# Side-chain swaps in a minibinder against Ephrin-A1

The target is the receptor-binding domain of Ephrin-A1 from Xenopus laevis.

Target sequence: ERHIVFWNSSNYRFMQEDYTVQVQLNDYLDIVCPYYEEGSVAGHTVERYTLFLVDYEEYETCKPKSKDQVRWECNKPFAPHGPEKFCEKFQKFTPFTLGTEFREGRTYYYISKPIHYHGETCMRLRVHVSGRT

Starting minibinder, the first template: HYLSGVTFRIRIFYKGKEVVVFESSDVEEVGAEVMSLLQSIEQAIKKEPSEELREIARRLLESYAEWMRRVREAQ

Modelled complex:
């Protein structure tokens, strides 16, 4: 199954403290970056983010401990082919790295930091992974 | 949810081990899997450059492109 999150400040769900996506193991989550037509917004309002996969402490404080936790960058808000999209598969084993793995019954946390200062609140997301039923 | 009638199948070996076995005819599922695999390869290459991973990415893109052609022809 594919799930979708629009990662921008106009997404009302980020104003809720507990924005959570429920997924099953081996589901996909699409994160859609901010996207604008050229000239449609003032440059200082253009949103650009670095996204991090973090632990609960980092989620609560909205402060990543390490640059190694960078998962994606939303930094092409005027791309000619549409918004940047980032697809996470919630699988147990990563095939090409000794990196992140996901397990059923666990919650995972994402936070963002603005790439340029545009000064807003912590945008953060919980993803709860269940086993196949 | 769009079933194409054309099955996409891949088996990927990395460092002598079979690390991916995937099969689907669901157009959205195939797209998601290919995208997630390419992103995982890119992240792995950023940590340590690898000709094996570059070749895996190249072959994956070729397989996906060929499958997409077959899907279009079946319509």
């Amino acid at each position: 199954e594919r799930h979708i999150v629009f990662w921008n400040s106009s997404n009302y769900r980020f104003m809720q403290e507990d924005y959570t996506v429920q997924v099953q193991l081996n589901d996909y989550l699409d994160i859609v970056c901010p996207y604008y037509e050229e000239g449609s917004v003032a440059g200082h309002t253009v949103e650009r983010y670095t996204l991090f996969l973090v632990d609960y402490e980092e989620y609560e404080t909205c402060k990543p401990k390490s640059k190694d936790q960078v998962r994606w960058e939303c930094n092409k808000p005027f791309a000619p082919h549409g918004p940047e999209k980032f697809c996470e598969k919630f699988q147990k084993f990563t095939p090409f790295t000794l990196g992140t793995e996901f397990r059923e019954g666990r919650t995972y946390y994402y936070i963002s930091k603005p790439i340029h200062y545009h000064g807003e609140t912590c945008m953060r997301l919980r993803v709860h992974v269940s086993g196949r039923t | 949810h769009y079933l194409s009638g054309v099955t996409f199948r891949i088996r990927i070996f990395y460092k002598g081990k079979e690390v991916v076995v995937f099969e689907s005819s669901d157009v959205e599922e195939v797209g998601a899997e290919v995208m997630s695999l390419l992103q995982s390869i890119e992240q792995a290459i950023k940590k340590e450059p690898s000709e094996e991973l570059r070749e895996i990415a190249r072959r994956l893109l070729e397989s996906y492109a060929e499958w997409m052609r077959r899907v279009r022809e079946a319509q």

All structures and effects on binding are computed predictions, not measurements.

## M35G

Swapping M35 for glycine in the binder's first helix is predicted to weaken binding. The methionine rests against target C87, and without it the model finds no reliable placement for the binder. Glycine removes that side chain and tends to loosen helices, either of which could explain the loss.

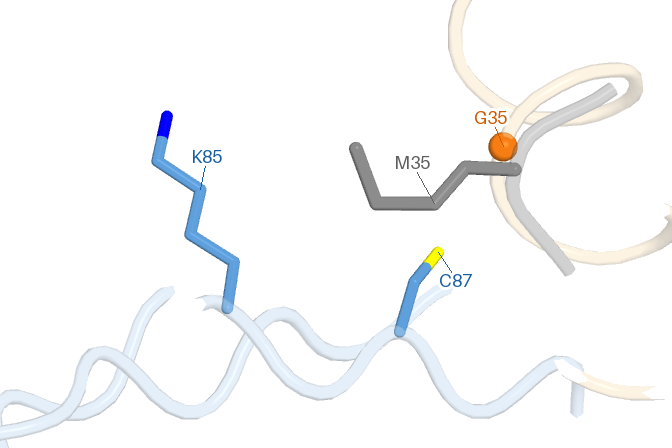
M35G beside target K85 and C87, with the old side chain in gray, the new one in orange and target residues in blue. In every panel, a dashed line is a polar contact in that particular model; the discussion ignores those that don't recur across predictions.

## V21E, M35L and I41P

This design comes out far behind in the prediction. In the template, V21 on the second strand has no steady target contact, while M35 meets target C87 and I41 meets target F96. The new complex is too uncertain to interpret. Proline within a helix is a likely culprit, although the swaps are not tested separately.

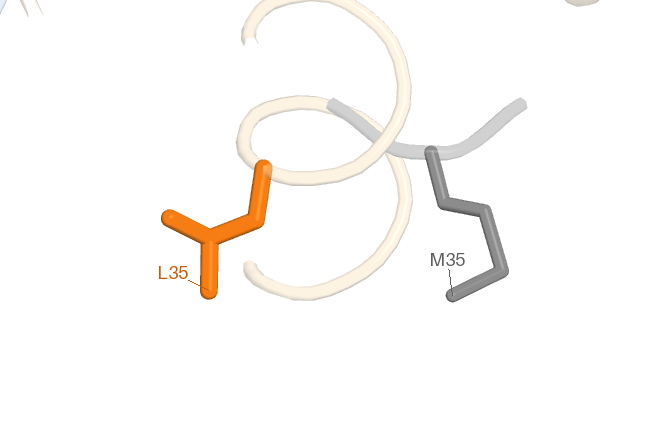
M35L, with the old binder laid onto the new pose and no target residue near enough to draw.

## S36W and S40Q

Together, these swaps in the first helix are predicted to strengthen binding. Both serines only graze the target. W36 now spreads across target C87, E88, K89, Q91 and P95, and Q40 lies against target F96, although binder Q43 loses its hydrogen bond to the backbone of target R71. The larger side chains probably fill space that serine leaves empty. This design becomes the template.

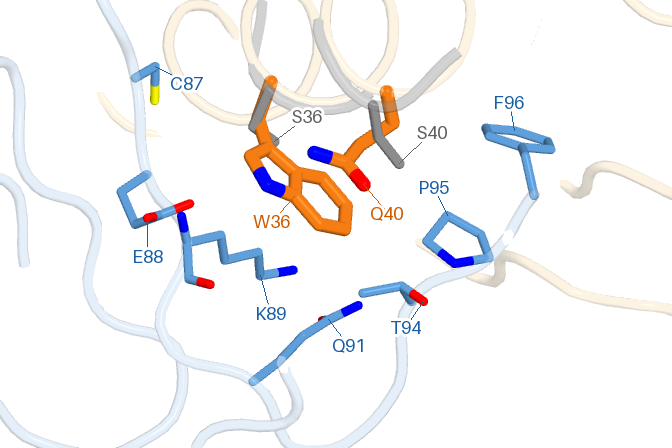
S36W and S40Q with target C87, E88, K89, Q91, P95 and F96.

## I12R and E28Y

The prediction puts this pair far behind the new template. I12, on the first strand, had touched target F96, while E28, in the first helix, had formed a salt bridge and a backbone hydrogen bond with target R2. No dependable pose emerges. Placing a charge beside a nonpolar ring and removing a charge pair could both be costly.

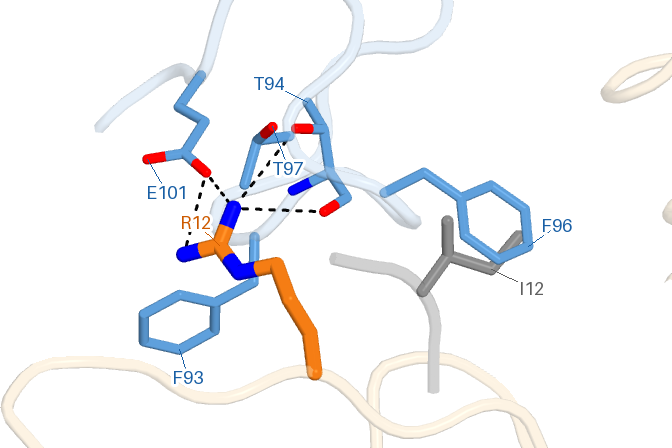
I12R near target F93, F96 and E101, with the old binder superimposed on the new pose.

## A32E

A32E, in the first helix, comes out ahead in the prediction and is carried forward. Like alanine, the glutamate sits against target R2 and Y28, but it also approaches the like charge of target D30. Elsewhere, binder E28 settles against target R2, Q43 regains its bond to target R71, and I12 slips away from target F96. Extra negative charge near the arginine may outweigh the repulsion, though the contacts do not establish this.

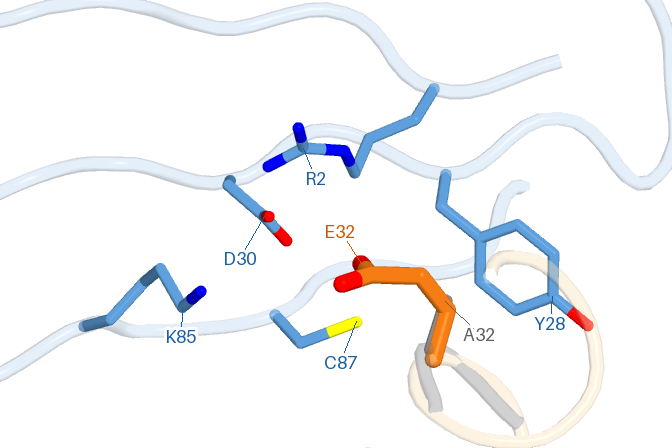
A32E among target R2, Y28 and D30.

## E28Y, Q40M and I41F

These three helix swaps are predicted to weaken binding greatly. Y28 only brushes target R2, where glutamate had made a salt bridge. Binder position 40 moves from target P95 and F96 to L98 and G99. F41 still meets target F96, but binder L37 no longer does. Both the lost charge pair and the altered fit along the target loop may contribute.

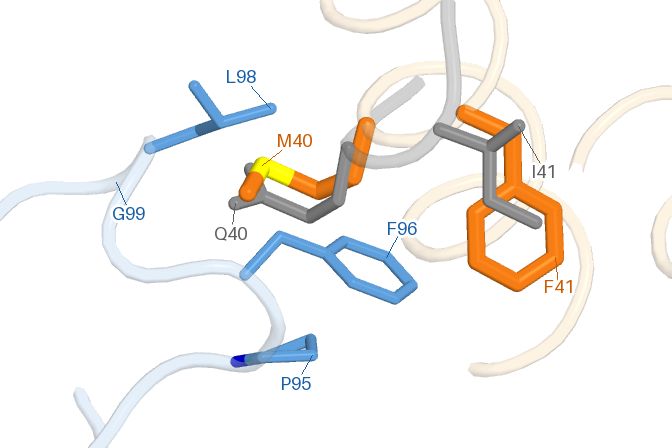
Q40M and I41F with target P95, F96, L98 and G99.

## E32Y and E33D

Changing these neighbouring glutamates leaves the design far behind in the prediction. Binder E32 had lain against target R2 and Y28, and E33 had made a hydrogen bond to target Y28 and a salt bridge to target K89. The binder can no longer be placed with confidence. Aspartate may be too short to keep those bonds, or tyrosine too bulky for its site.

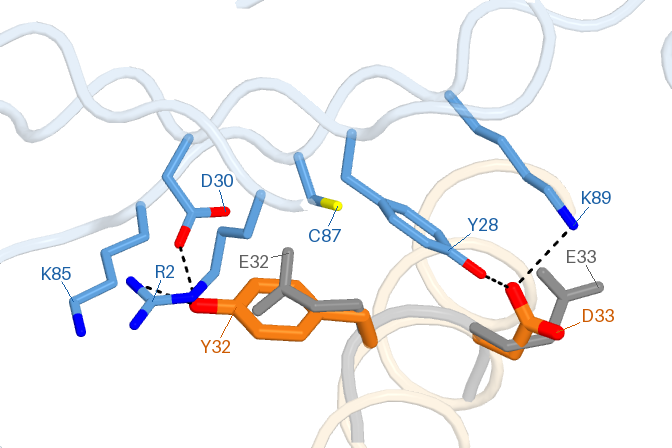
E32Y and E33D near target R2, Y28, D30 and K89.

## I12W and W36H

Predicted binding is much weaker with these two swaps. In the template, I12 hardly reaches target F96, whereas W36 covers target C87, E88, K89 and P95. The new arrangement is unresolved. A smaller, more polar histidine plausibly covers that surface less well, but tryptophan on the strand could also disturb the binder's fold.

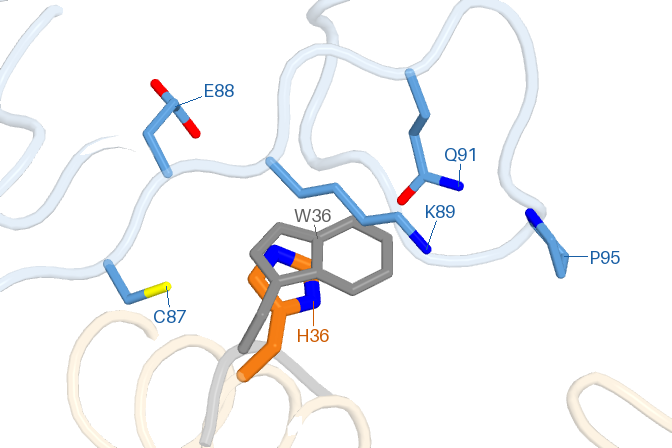
W36H with target C87, E88, K89, Q91 and P95.

## W36S

Returning W36 to serine, with no other swap, is predicted to weaken binding sharply. The ring that spanned target C87, E88, K89 and P95 is gone, and no trustworthy pose remains. This design isolates the tryptophan and suggests that the template depends on its broad surface.

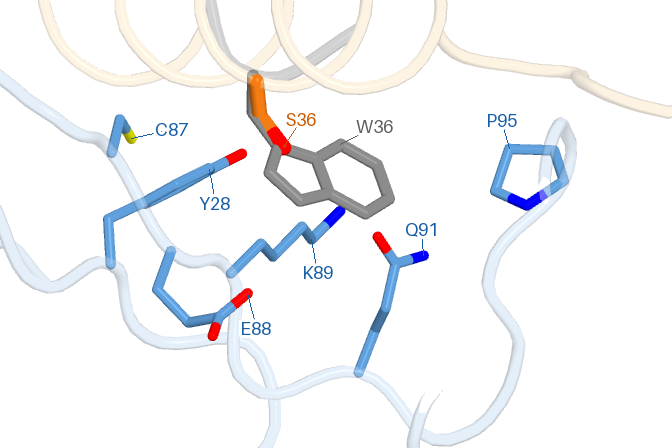
W36S beside target Y28, C87, E88, K89, Q91 and P95.

## E32M, E33V and Q40W

This more hydrophobic design falls far behind in the prediction. It replaces the binder side chains facing target R2, Y28, K89, P95 and F96, and its own contacts cannot be read reliably. Valine cannot reproduce the hydrogen bond or salt bridge of binder E33, which is one possible cause among the three swaps.

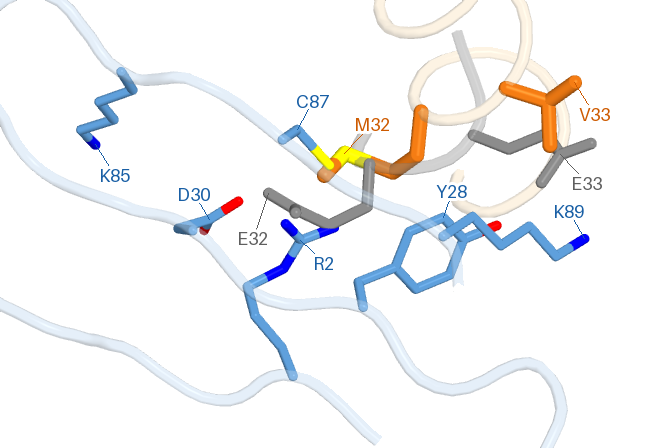
E32M and E33V near target R2, Y28, D30 and K89.

## W36Y and A44R

These helix swaps come out about level in the prediction, so the template stays. Y36 covers target C87, E88, K89 and P95 as tryptophan does, and adds a hydrogen bond to target Q91. R44 reaches target F96 and T97, where alanine made little contact, while binder L37 shifts from target F96 to P95. Another large aromatic residue thus seems acceptable at position 36, at least alongside R44.

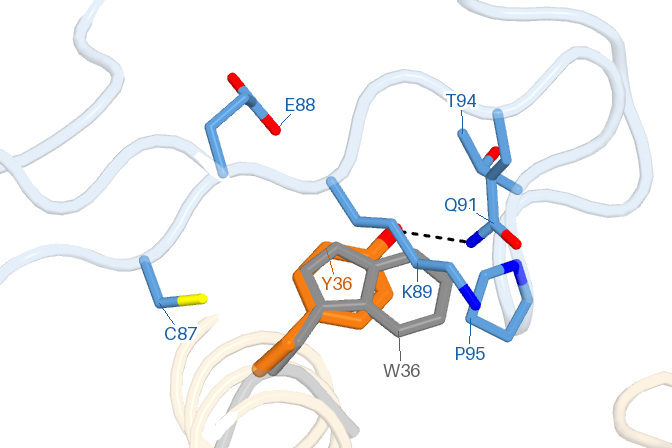
W36Y with target C87, E88, K89, Q91 and P95.

## G31E, E32A and I41A

The design comes out slightly ahead in the prediction. Where glycine had no steady contact, E31 forms a salt bridge with target R2. A32 keeps contact with target R2 and Y28 without putting a charge beside target D30, and A41 still touches target F96. Binder L37 gains target P95 and second-helix I56 gains target F96, while E28 draws back from target R2. Moving the acid one position may preserve attraction with less repulsion, though its share is not isolated. All three swaps enter the template.

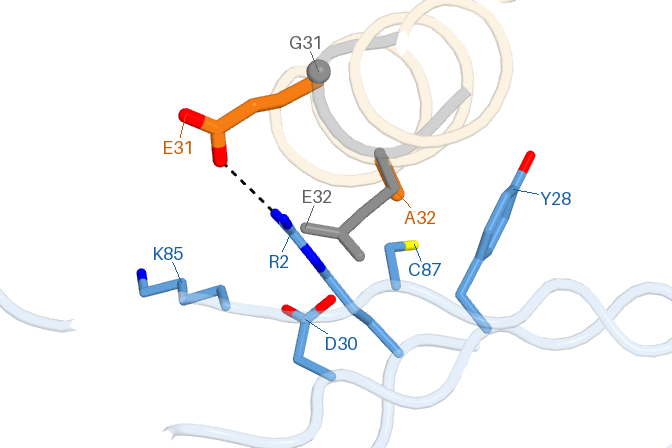
E32A and G31E beside target R2, Y28 and D30.

## E28Q, M35I and Q40L

A slight weakening of binding is predicted for this combination. Q28 hydrogen-bonds to target R2, which E28 now scarcely reaches, and I35 keeps the contact with target C87. L40 adds target T94 to the glutamine's partners, P95 and F96, but binder L37 loses both of those. That loss may offset the new contacts.

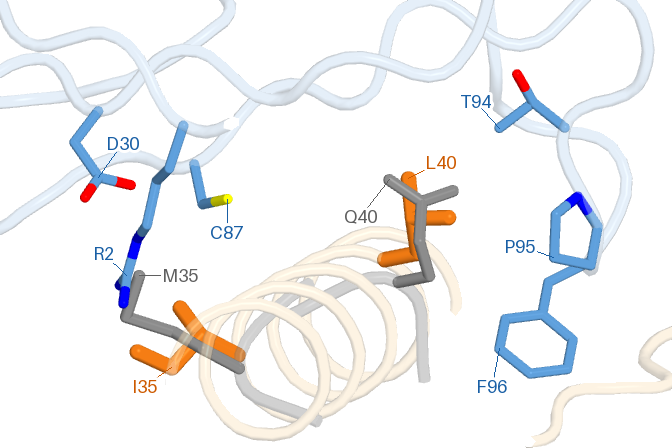
Q40L and M35I with target C87, T94, P95 and F96.

## E31A, Q39R and I56L

Here the design lands far behind in the prediction. A31 gives up the salt bridge to target R2. R39 stays against target F86 and pairs with target E88, but it loses the glutamine's hydrogen bond to the backbone of target C87 and approaches the positive target R71. L56 still meets target F96. The lost polar contacts and new repulsion probably outweigh the added salt bridge.

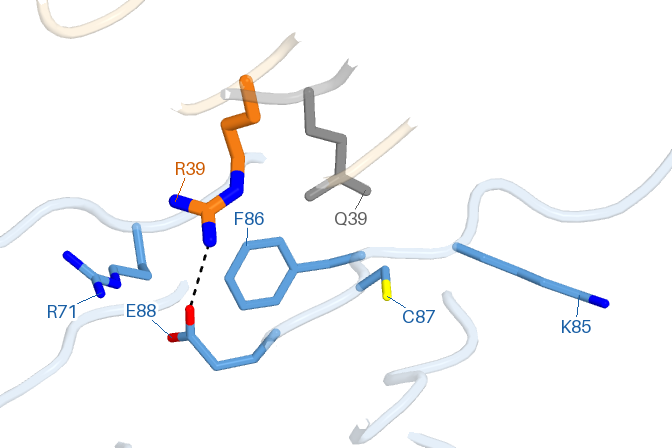
Q39R among target R71, F86, C87 and E88.

## E28Q and Q39I

This pair is predicted to weaken binding substantially. Template E28 only skims target R2, but Q39 rests on target F86 and C87 and bonds to the latter's backbone. The model settles on no convincing complex. Isoleucine cannot make that side-chain hydrogen bond, making it the likelier cause, especially as an earlier design containing E28Q slips only slightly.

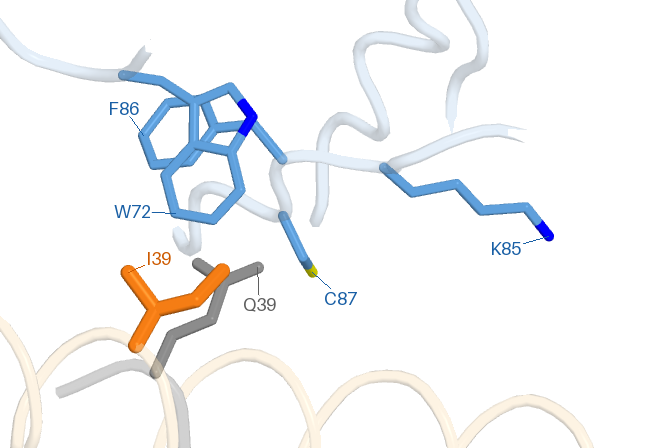
Q39I with target W72, K85, F86 and C87.

## H1R and A41F

With these swaps, the design comes out far behind in the prediction. At the binder's terminus, histidine's faint contact with target E1 gives way to no steady contact. F41 touches target F96 as alanine does, but binder Y14 and V19 lose that ring, and W36 loses target P95. Phenylalanine may push the target loop away from its other partners.

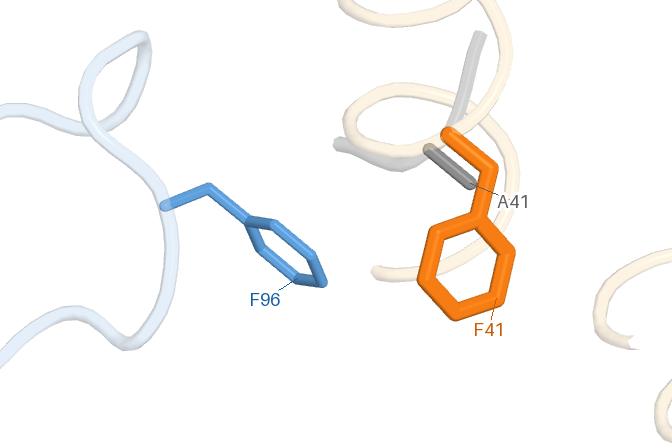
A41F beside target F96.

## E28W, A32F and W36P

Binding is predicted to weaken greatly after these swaps. E28 had made little contact, but A32 had fitted against target R2 and Y28, and W36 had reached from target C87 across to P95. The resulting pose is uncertain. Proline removes the aromatic surface and may distort the helix, while the two new rings could add crowding.

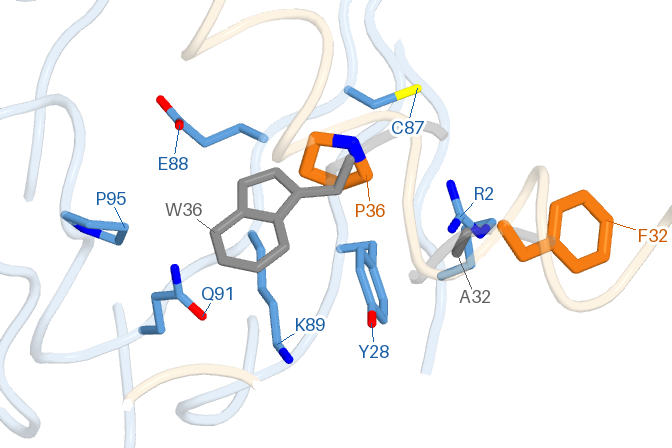
W36P and A32F with target R2, Y28, C87, K89 and P95.

## V20A, E29H and W36S

The prediction places this design behind the template. On the second strand, A20 remains as marginal to target P95 as valine was. H29 turns a glancing contact with target Y28 into packing and a hydrogen bond. S36 also meets target Y28 but abandons the tryptophan's patch, and binder V19 and L37 lose target F96. The gains apparently cannot replace the large ring.

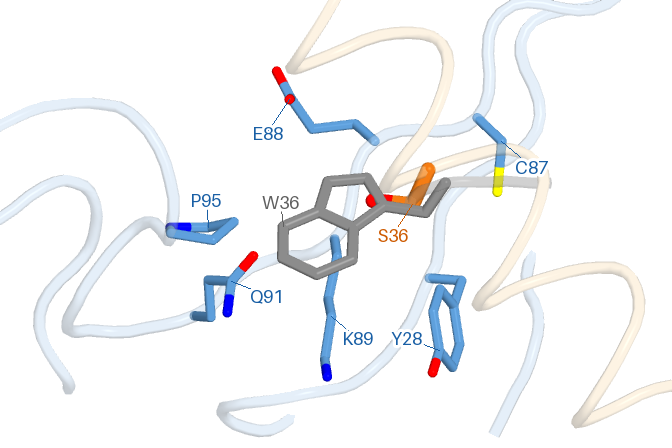
W36S near target Y28, C87, E88, K89, Q91 and P95.

## What the target wants from a binder

The best design is the template produced by G31E, E32A and I41A. It differs from the start by G31E, S36W, S40Q and I41A, and comes out far ahead of it in the prediction, with a confidently modelled interface.

Final sequence: HYLSGVTFRIRIFYKGKEVVVFESSDVEEVEAEVMWLLQQAEQAIKKEPSEELREIARRLLESYAEWMRRVREAQ

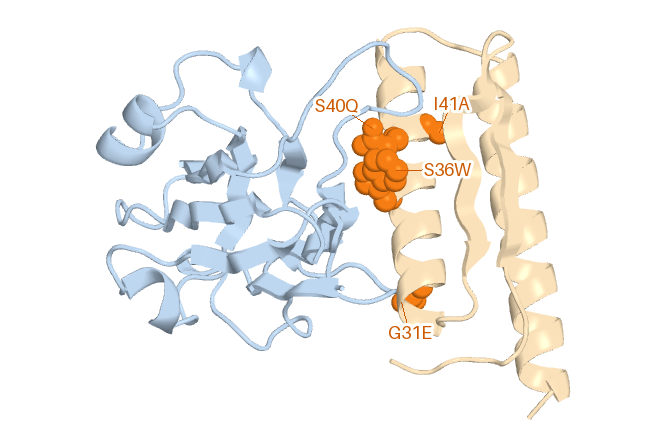
The final complex, with the target in pale blue, the binder in pale orange and side chains that differ from the start as orange spheres.

The predictions favor an interface carried mainly by the binder's first helix. The clearest preference is a large aromatic residue at position 36, covering target C87, E88, K89 and P95; tryptophan serves, and tyrosine appears to as well. Beside it, a nonpolar side chain such as M35 rests on target C87.

Around this centre, the favored designs place an acid near target R2, best represented by E31 with a small A32. They retain E33 for target Y28 and K89, and Q39 for the backbone of target C87. Target P95 and F96 sit against a largely nonpolar binder surface formed by Y14, V19, L37, Q40, A41, L53 and I56. These preferences are less certain, since most rest on combined swaps or on contacts alone.

The designs that fall behind suggest avoiding glycine or proline within the contact stretch from 35 to 41, serine at 36, phenylalanine at 41, and swaps that remove the polar bonds at 33 or 39. A new contact appears to help little when it comes at the expense of the fit around target P95 and F96.